# Antibody Fv substitutions against a bacterial HIT domain-containing protein

Target, a bacterial HIT domain-containing protein: MSDDCVFCTIAAGGLPADLVHEDDLFMAFRPLENLADVHALVIPRAHVSSIADVASLNDATRARMPVFIAAVASRLGLDAGGYRVVTNHGPDARQSVFHLHWHVLGGQALSESM

Starting Fv, with heavy (H:) and light (L:) chains each numbered sequentially: VH: EVQLQQSGAELVRPGASVKLSCTASGFTISSSDMHWVKQRPEQGLEWIGRIWLKYDLLEYDPSFQGKATITADTSSNTAYLELSSLTSEDTAVYYCTRGSVKRPLAMDYWGQGTSVTVSS VL: DIQMTQSPASLSASVGETVTITCRASGNIIKYLAWYQQKQGKSPQLLVYNTNNLEDGVPSRFSGSGSGTQYSLKINSLQPEDFGSYYCQHGRANTPSTFGGGTKLEVK

Predicted structure:
């Protein structure tokens, strides 16, 4: 399962990433191409395909995930200006990596399109 | 069954070069994180570097930059370690290893080792 | 770069005893740590990865623990086949992988 997942490999320390923040359950790193002036990806180290499967995560991971996301946004300096947190599931959302990840976007006025 | 079969012992002179081979069976090295490790007689383990063709990744310990060259050949399913400008400090057993499927920088399979003796 | 300090360097113990080997990292390695066993004349074999995950086929008398900079391998109720050398290892992309200096476990 996780041996074909690039985000699992990043979380295991096998591939380099432009780290923003991390702890024992999560990582945050910058993507190769930004969608906003400030952009980070947040992942659980445990593999789940999307938000649709979060029930399979343990309680600590589920409980700490929004706290970690908020800490990442704060570390990126986004508290005053605001930010958007997005995760995608399935083809209509154009999910391309099947490991749950959150986009933290800010540092500019963001499009009103959702 | 996963196996790593390494080439035979080498007796070489100072200043020469040697190229060691490691042939994999039971898996493809093109998709695997392959490492080389040195062990001098009665000494501990020293990581040399790794190659992971799937991600175009090649890393070396700084102390082996210029000494070691790691390559791989997908058609023969073989990884290579070339050591140049050999000195007595290069006398050691050299292991090829595979990174764990679950944690790539933990080495779950090891070859039998190749002894290199540099004798003046 | 991370330095791994492993202790003790050698240890004598009897079959049936419980032993603990420790590794200290020079910085926080966030559980990116493995343990290996090397019997005399043989290649190393992976015992534990990611601090506390046992490799398949490793007996449950082996256990790993730790966080931050302090890590341990514990062997409960030593068996004759457990004698040999043990190494901790830290590895992460863009950082050279480093091994501890090793612990030689000998029969008393």
């Amino acid at each position: 399962m996780s041996d074909d997942c690039v985000f699992c490999t990043i979380a295991a320390g096998g591939l380099p990433a432009d780290l923003v923040h991390e702890d024992d359950l999560f990582m945050a790193f910058r993507p190769l191409e930004n969608l906003a002036d400030v952009h980070a990806l947040v992942i659980p180290r445990a593999h789940v395909s999307s938000i649709a499967d979060v029930a399979s995560l343990n309680d600590a991971t589920r409980a700490r995930m929004p706290v970690f996301i908020a800490a990442v946004a704060s570390r990126l300096g986004l508290d005053a200006g605001g930010y958007r947190v997005v995760t995608n599931h399935g083809p209509d959302a154009r999910q391309s990596v099947f490991h749950l990840h959150w986009h933290v976007l800010g540092g500019q006025a963001l499009s009103e399109s959702m | 069954e996963v196996q790593l079969q390494q080439s035979g012992a080498e007796l070489v002179r100072p200043g020469a070069s040697v190229k060691l081979s490691c042939t994999a069976s039971g898996f493809t090295i093109s998709s695997s994180d392959m490492h080389w490790v040195k062990q001098r007689p009665e000494q501990g383990l020293e990581w040399i570097g790794r190659i992971w063709l799937k991600y175009d990744l090649l890393e070396y310990d700084p102390s082996f930059q210029g000494k070691a060259t790691i390559t791989a050949d997908t058609s023969s399913n073989t990884a290579y370690l070339e050591l140049s400008s050999l000195t007595s400090e290069d006398t050691a057993v050299y292991y090829c290893t595979r990174g764990s499927v679950k944690r790539p920088l933990a080495m779950d399979y090891w070859g039998q080792g190749t002894s290199v003796t540099v004798s003046s | 770069d991370i330095q791994m300090t492993q202790s003790p360097a050698s240890l004598s113990a009897s079959v049936g005893e419980t032993v603990t080997i420790t590794c200290r990292a020079s910085g926080n390695i966030i559980k990116y740590l493995a343990w290996y066993q090397q019997k005399q004349g043989k290649s190393p074999q992976l015992l534990v990865y990611n601090t506390n995950n046992l490799e398949d086929g490793v007996p449950s008398r082996f256990s790993g623990s730790g966080s931050g900079t302090q890590y341990s391998l514990k062997i409960n109720s030593l068996q004759p086949e457990d004698f040999g050398s043990y190494y901790c290892q830290h590895g992460r992309a863009n950082t050279p992988s480093t091994f501890g200096g090793g612990t030689k476990l000998e029969v008393k």

Nothing here is measured in the lab: structures and outcomes alike are computed predictions.

## H:Tyr55Ser and L:Tyr32Glu

In the starting design, the current lead, H:Tyr55 (CDR-H2) rests against Leu15 (unprefixed residues are the target's). L:Tyr32 (CDR-L1) covers Ala12 and Gly13 and hydrogen-bonds to Arg45 and the Ala11 backbone. With both substitutions, predicted binding suffers greatly. The variant cannot be placed reliably, perhaps because neither replacement offers a ring's broad surface.

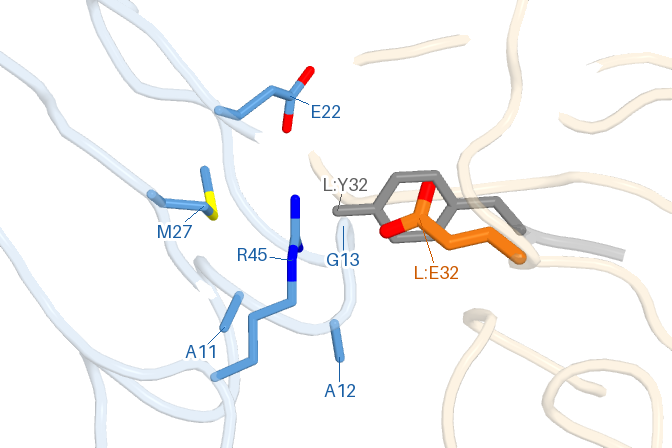
L:Tyr32Glu overlaid on the lead's pose near Ala11, Ala12, Gly13 and Arg45, with the old side chain gray, the new one orange and target residues blue. These views use one predicted model apiece and draw its polar contacts as dashes; the text counts only contacts that most of the models share.

## H:Val101Tyr and L:Ala93Lys

H:Val101 (CDR-H3) contacts Asp3. L:Ala93 (CDR-L3) lies against Leu15 and Pro16 and shares a backbone hydrogen bond with Gly13. This variant is predicted to bind more loosely. Its pose is uncertain, though either larger side chain could crowd the interface.

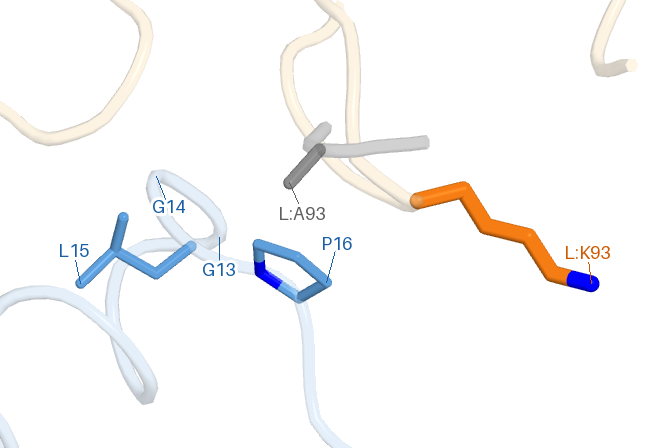
L:Ala93Lys overlaid on the lead's pose beside Gly13 to Pro16.

## H:Arg103Pro and L:Asn94Gly

H:Arg103 (CDR-H3) contacts Ala12, and L:Asn94 (CDR-L3) contacts Pro16. Predicted affinity worsens. No dependable pose emerges; proline restricts a backbone and glycine loosens it, so either loop may change shape.

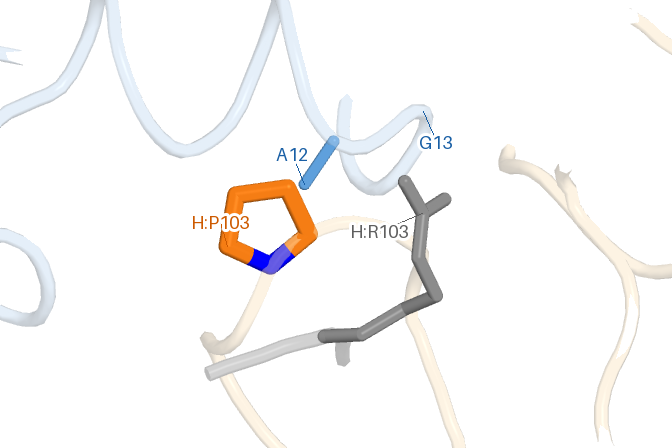
H:Arg103Pro overlaid on the lead's pose near Ala12 and Gly13.

## H:Leu105Phe and L:Ile30Tyr

H:Leu105 (CDR-H3) grazes Gly13 and Gly14, while L:Ile30 (CDR-L1) contacts Glu22. The pair greatly improves predicted affinity, and the variant becomes the current lead.

L:Tyr30 reaches both Glu22 and Asp23, H:Phe105 brushes Gly13, and L:Arg92 is no longer close to the like-charged Arg45. Tyrosine's ring and polar tip plausibly suit the acidic patch, but the two substitutions' contributions cannot be separated.

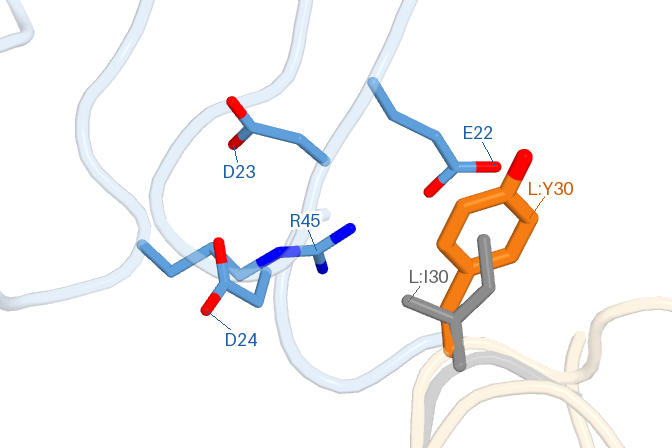
L:Ile30Tyr with Glu22, Asp23, Asp24 and Arg45.

## H:Trp52Phe and H:Arg103Glu

H:Trp52 (CDR-H2) sits against Thr9 and Gly14, while H:Arg103 has no persistent contact in the current lead. Predicted binding improves greatly, and both substitutions are carried forward in a new lead.

H:Phe52 only skims Thr9 and Gly14, and H:Glu103 skims Ala12. Nearby, H:Tyr55 gains Thr9 and H:Leu57 gains Leu15, although L:Arg92 again approaches Arg45. The smaller ring may let its neighbors settle closer, and the charge reversal may also contribute.

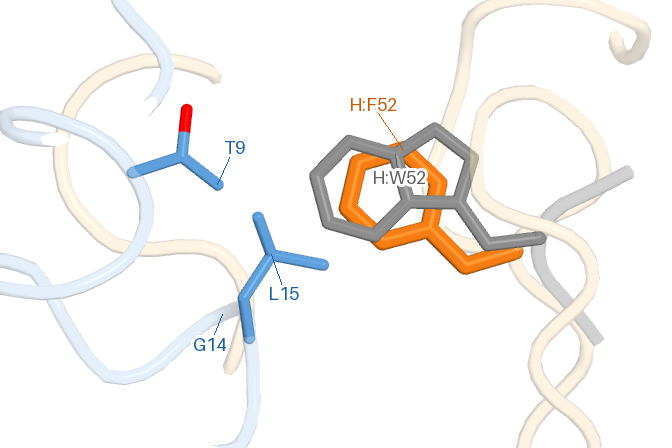
H:Trp52Phe with Thr9, Gly14 and Leu15.

## H:Leu57Phe and L:Arg92Leu

H:Leu57 (CDR-H2) lies against Leu15 and Pro16. L:Arg92 (CDR-L3) contacts Gly13 and forms a salt bridge with Glu22. This variant is predicted to bind far more loosely, and the lead stands. Its placement is unresolved, but leucine cannot make the salt bridge, a likely cost.

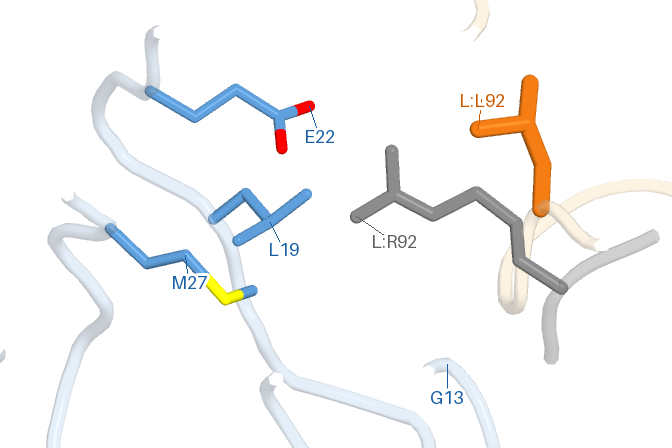
L:Arg92Leu overlaid on the lead's pose near Gly13 and Glu22.

## H:Phe52Leu and L:Tyr32Asp

H:Phe52 lightly touches Thr9 and Gly14, while L:Tyr32 spans Ala11 to Gly13 and makes its two hydrogen bonds. Predicted affinity worsens sharply. L:Asp32 holds no lasting contact, H:Leu52 grazes Gly14 and Leu15, and H:Leu57 loses Leu15. Aspartate is probably too short to do tyrosine's work.

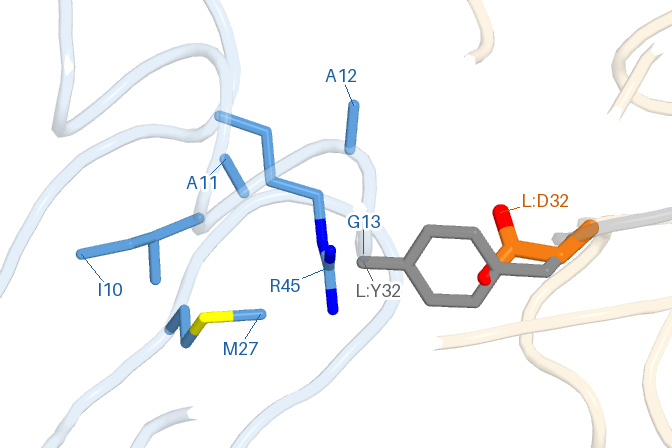
L:Tyr32Asp with Ala11, Ala12, Gly13 and Arg45.

## L:Lys31Leu and L:Asn94Arg

L:Lys31 (CDR-L1) contacts Asp24, and L:Asn94 contacts Pro16. These substitutions greatly weaken predicted affinity. L:Leu31 only brushes Asp24, and L:Arg94 leaves Pro16 to graze Leu19. Losing a positive charge beside the acidic patch and losing the proline contact may both matter.

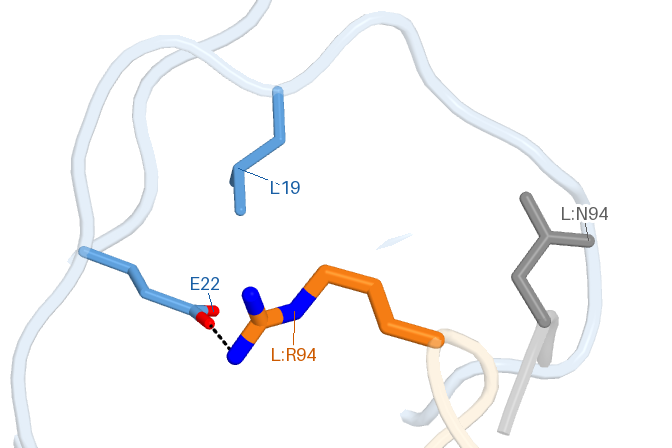
L:Asn94Arg near Leu19 and Glu22, with the lead overlaid on the variant's pose.

## L:Tyr32Pro and L:Arg92Ile

L:Tyr32 hydrogen-bonds to Ala11 and Arg45, and L:Arg92 pairs with Glu22. Predicted binding suffers greatly. There is no trustworthy pose, but neither nonpolar replacement can supply those polar interactions.

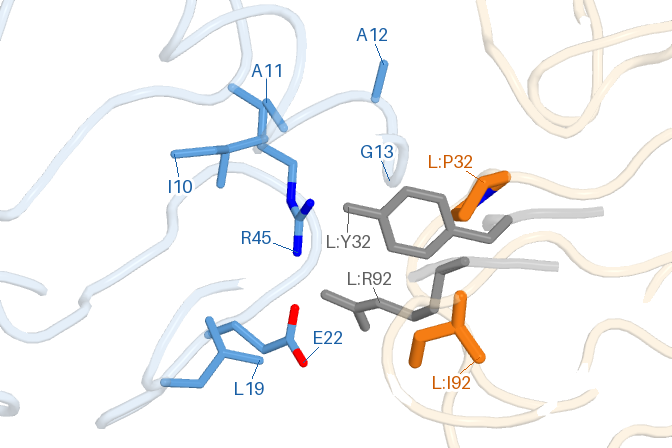
L:Tyr32Pro and L:Arg92Ile overlaid on the lead's pose near Ala11, Gly13, Glu22 and Arg45.

## H:Tyr55His and H:Leu57Phe

H:Tyr55 contacts Thr9 and Leu15, and H:Leu57 contacts Leu15 and Pro16. This variant is predicted to bind more loosely. H:His55 keeps only Leu15, H:Phe57 keeps only Pro16, and L:Arg92 loses Gly13. H:Phe52 settles against Thr9 and Gly14, apparently without making up for the thinner coverage.

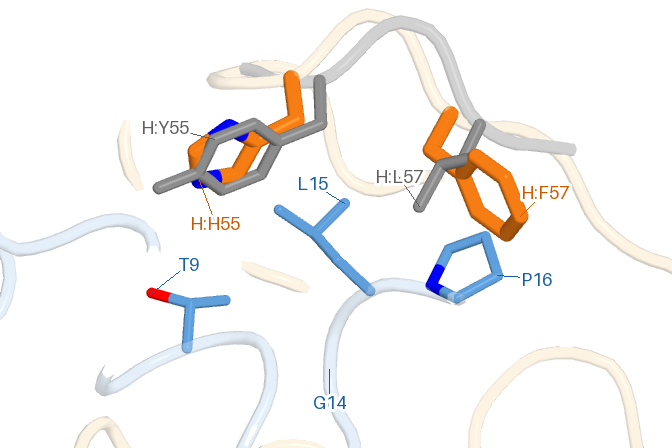
H:Tyr55His and H:Leu57Phe with Thr9, Gly14, Leu15 and Pro16.

## L:Tyr30Gly and L:Arg92Leu

L:Tyr30 lies along Glu22 and Asp23, and L:Arg92 also engages Glu22. Predicted affinity falls steeply. The pose is indeterminate, possibly because both of these partners for Glu22 are removed at once.

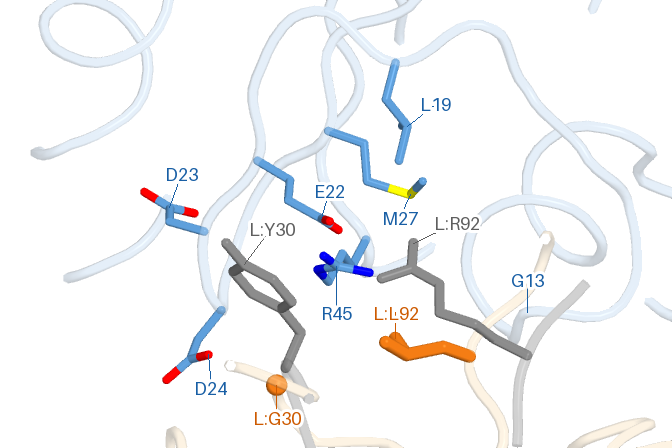
L:Tyr30Gly and L:Arg92Leu overlaid on the lead's pose near Gly13, Glu22 and Asp23.

## H:Tyr55Lys and L:Tyr30Asn

H:Tyr55 covers Thr9 and Leu15, and L:Tyr30 covers Glu22 and Asp23. The pair greatly weakens predicted affinity. No reliable complex emerges. Lysine brings charge to a hydrophobic contact, and asparagine may lack the reach of tyrosine.

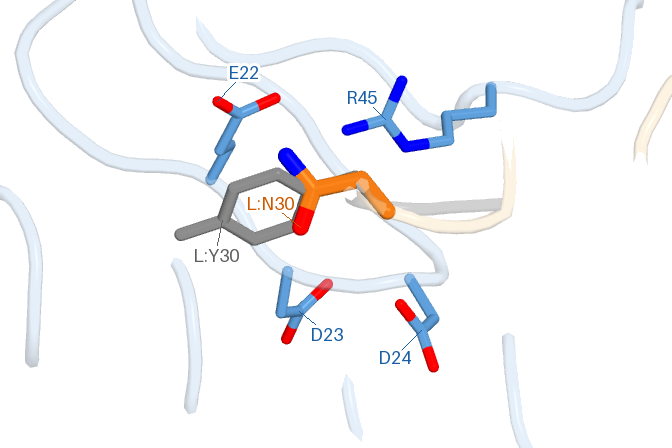
L:Tyr30Asn overlaid on the lead's pose near Glu22, Asp23 and Asp24.

## L:Tyr30His and L:Arg92Glu

Both original residues meet Glu22, L:Tyr30 through close contact and L:Arg92 through its salt bridge. Predicted binding suffers greatly. The placement is doubtful, but glutamate would be expected to repel Glu22, and histidine offers a smaller ring.

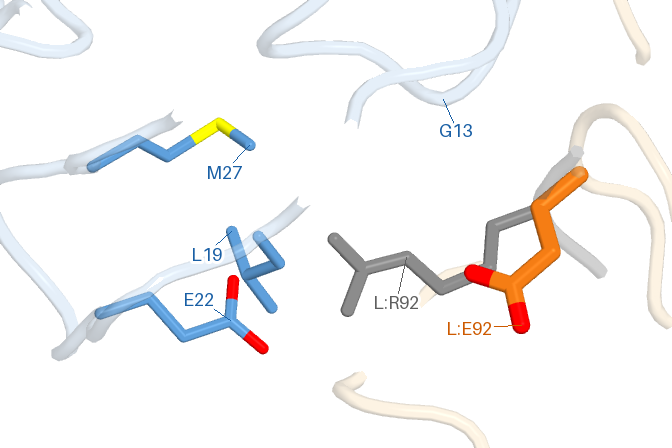
L:Arg92Glu with Gly13, Leu19, Glu22 and Met27.

## H:Phe105Lys and L:Lys31Asn

In the current lead, H:Phe105 rests against Gly13 and L:Lys31 against Asp24. This variant is predicted to bind far more loosely.

Both replacements merely graze those partners. L:Arg92 moves off Gly13 and away from Arg45, and L:Ala93 trades its Gly13 hydrogen bond for simple contact. New hydrogen bonds, from H:Tyr55 to Thr9 and from L:Asn94 to the Ala17 backbone, do not compensate. A weaker hold on Gly13 or Asp24 may be responsible.

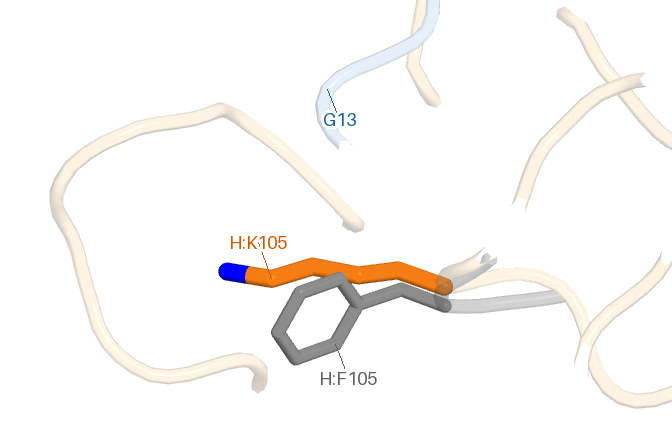
H:Phe105Lys with Gly13.

## H:Tyr55Val and H:Lys102Trp

H:Tyr55 contacts Thr9 and Leu15, while H:Lys102 (CDR-H3) just reaches Ala12. Predicted affinity worsens. H:Val55 retains only Leu15, and H:Trp102 meets Met1. That contact with a probably flexible terminus may be a poor exchange for Thr9.

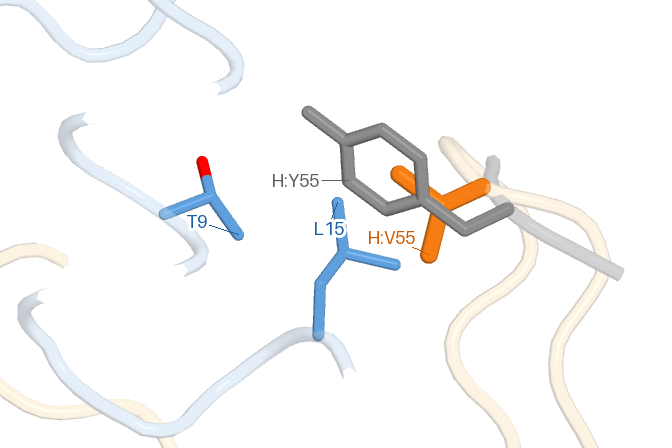
H:Tyr55Val with Thr9 and Leu15.

## H:Tyr55Trp and L:Ala93Gly

H:Tyr55 bridges Thr9 and Leu15, and L:Ala93 lies against Leu15 and Pro16 while hydrogen-bonding to Gly13. The pair greatly weakens predicted affinity.

H:Trp55 adds Cys5 and Val6, L:Asn94 bonds to the Ala17 backbone, and L:Arg92 leaves Arg45. However, L:Gly93 keeps only its hydrogen bond, H:Val101 loses Asp3, and L:Tyr30 loses Asp23. The missing methyl group or a shift forced by the larger ring may outweigh the gains.

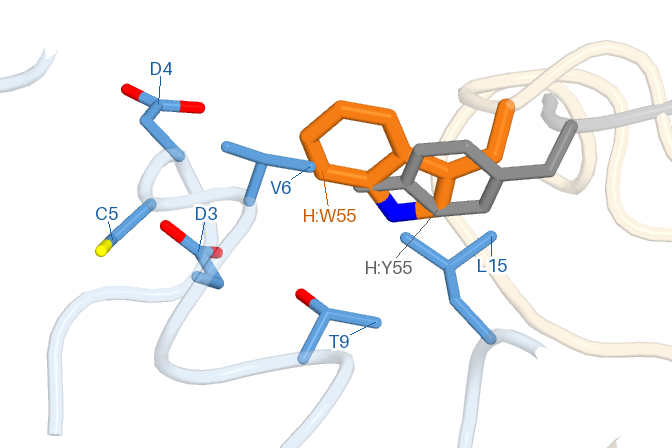
H:Tyr55Trp with Cys5, Val6, Thr9 and Leu15.

## L:Tyr30Asp and L:Tyr32Trp

L:Tyr30 contacts Glu22 and Asp23, and L:Tyr32 spans Ala11 to Gly13, bonding to Ala11 and Arg45. Predicted binding suffers greatly.

L:Asp30 puts a negative charge beside Glu22, and L:Trp32 keeps Ala12 and Gly13 but neither hydrogen bond. H:Leu57 loses Pro16, although H:Phe52 gains Thr9 and H:Tyr55 gains Val6 and a bond to Thr9. Repulsion and the lost hydrogen bonds are both plausible causes.

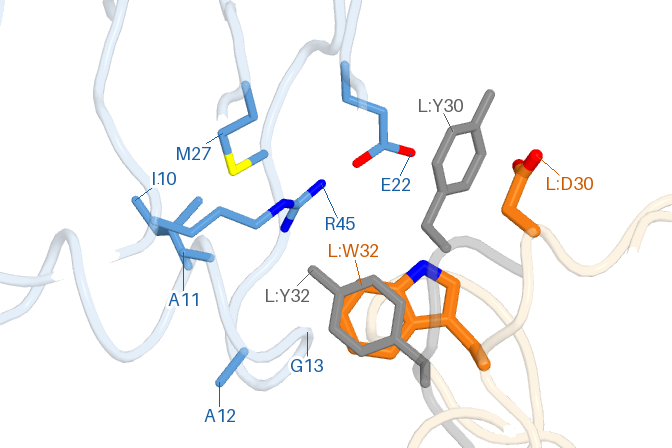
L:Tyr30Asp and L:Tyr32Trp with Ala11, Ala12, Gly13, Glu22 and Arg45.

## Final design and target preferences

The best design overall carries H:Trp52Phe, H:Arg103Glu, H:Leu105Phe and L:Ile30Tyr. It is predicted to bind far better than the start, with a confidently modelled interface.

Final sequence: VH: EVQLQQSGAELVRPGASVKLSCTASGFTISSSDMHWVKQRPEQGLEWIGRIFLKYDLLEYDPSFQGKATITADTSSNTAYLELSSLTSEDTAVYYCTRGSVKEPFAMDYWGQGTSVTVSS VL: DIQMTQSPASLSASVGETVTITCRASGNIYKYLAWYQQKQGKSPQLLVYNTNNLEDGVPSRFSGSGSGTQYSLKINSLQPEDFGSYYCQHGRANTPSTFGGGTKLEVK

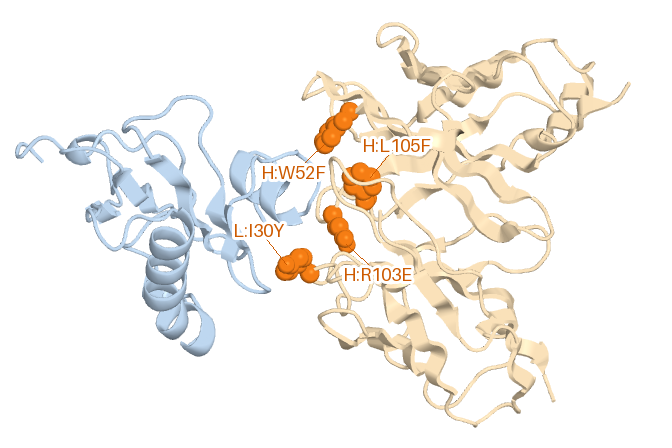
The final complex, with the target pale blue, the binder pale orange and the side chains that differ from the start as orange spheres.

Because every variant changes two residues, preferences at single positions are inferences. Along Ala11 to Gly14, where the target offers small residues and backbone, the predictions favor close coverage and backbone hydrogen bonds. L:Tyr32 supplies a ring and bonds to Ala11 and Arg45, H:Arg50 bonds to Gly14, and L:Ala93 bonds to Gly13. H:Pro104 and H:Phe105 cover the same stretch.

Around Thr9, Leu15 and Pro16, the predictions favor well-fitted, largely hydrophobic side chains: H:Tyr55, H:Leu57 and L:Ala93, with L:Asn94 alongside. H:Phe52 is favored in combination with H:Glu103. At the acidic Glu22 to Asp24 patch, they favor the ring of L:Tyr30 and the positive charges of L:Arg92 and L:Lys31.

The predictions argue against placing acids beside Glu22, removing its salt bridge, or replacing the tyrosines at L:30, L:32 and H:55. They also disfavor adding bulk or new contacts at the expense of the established ones.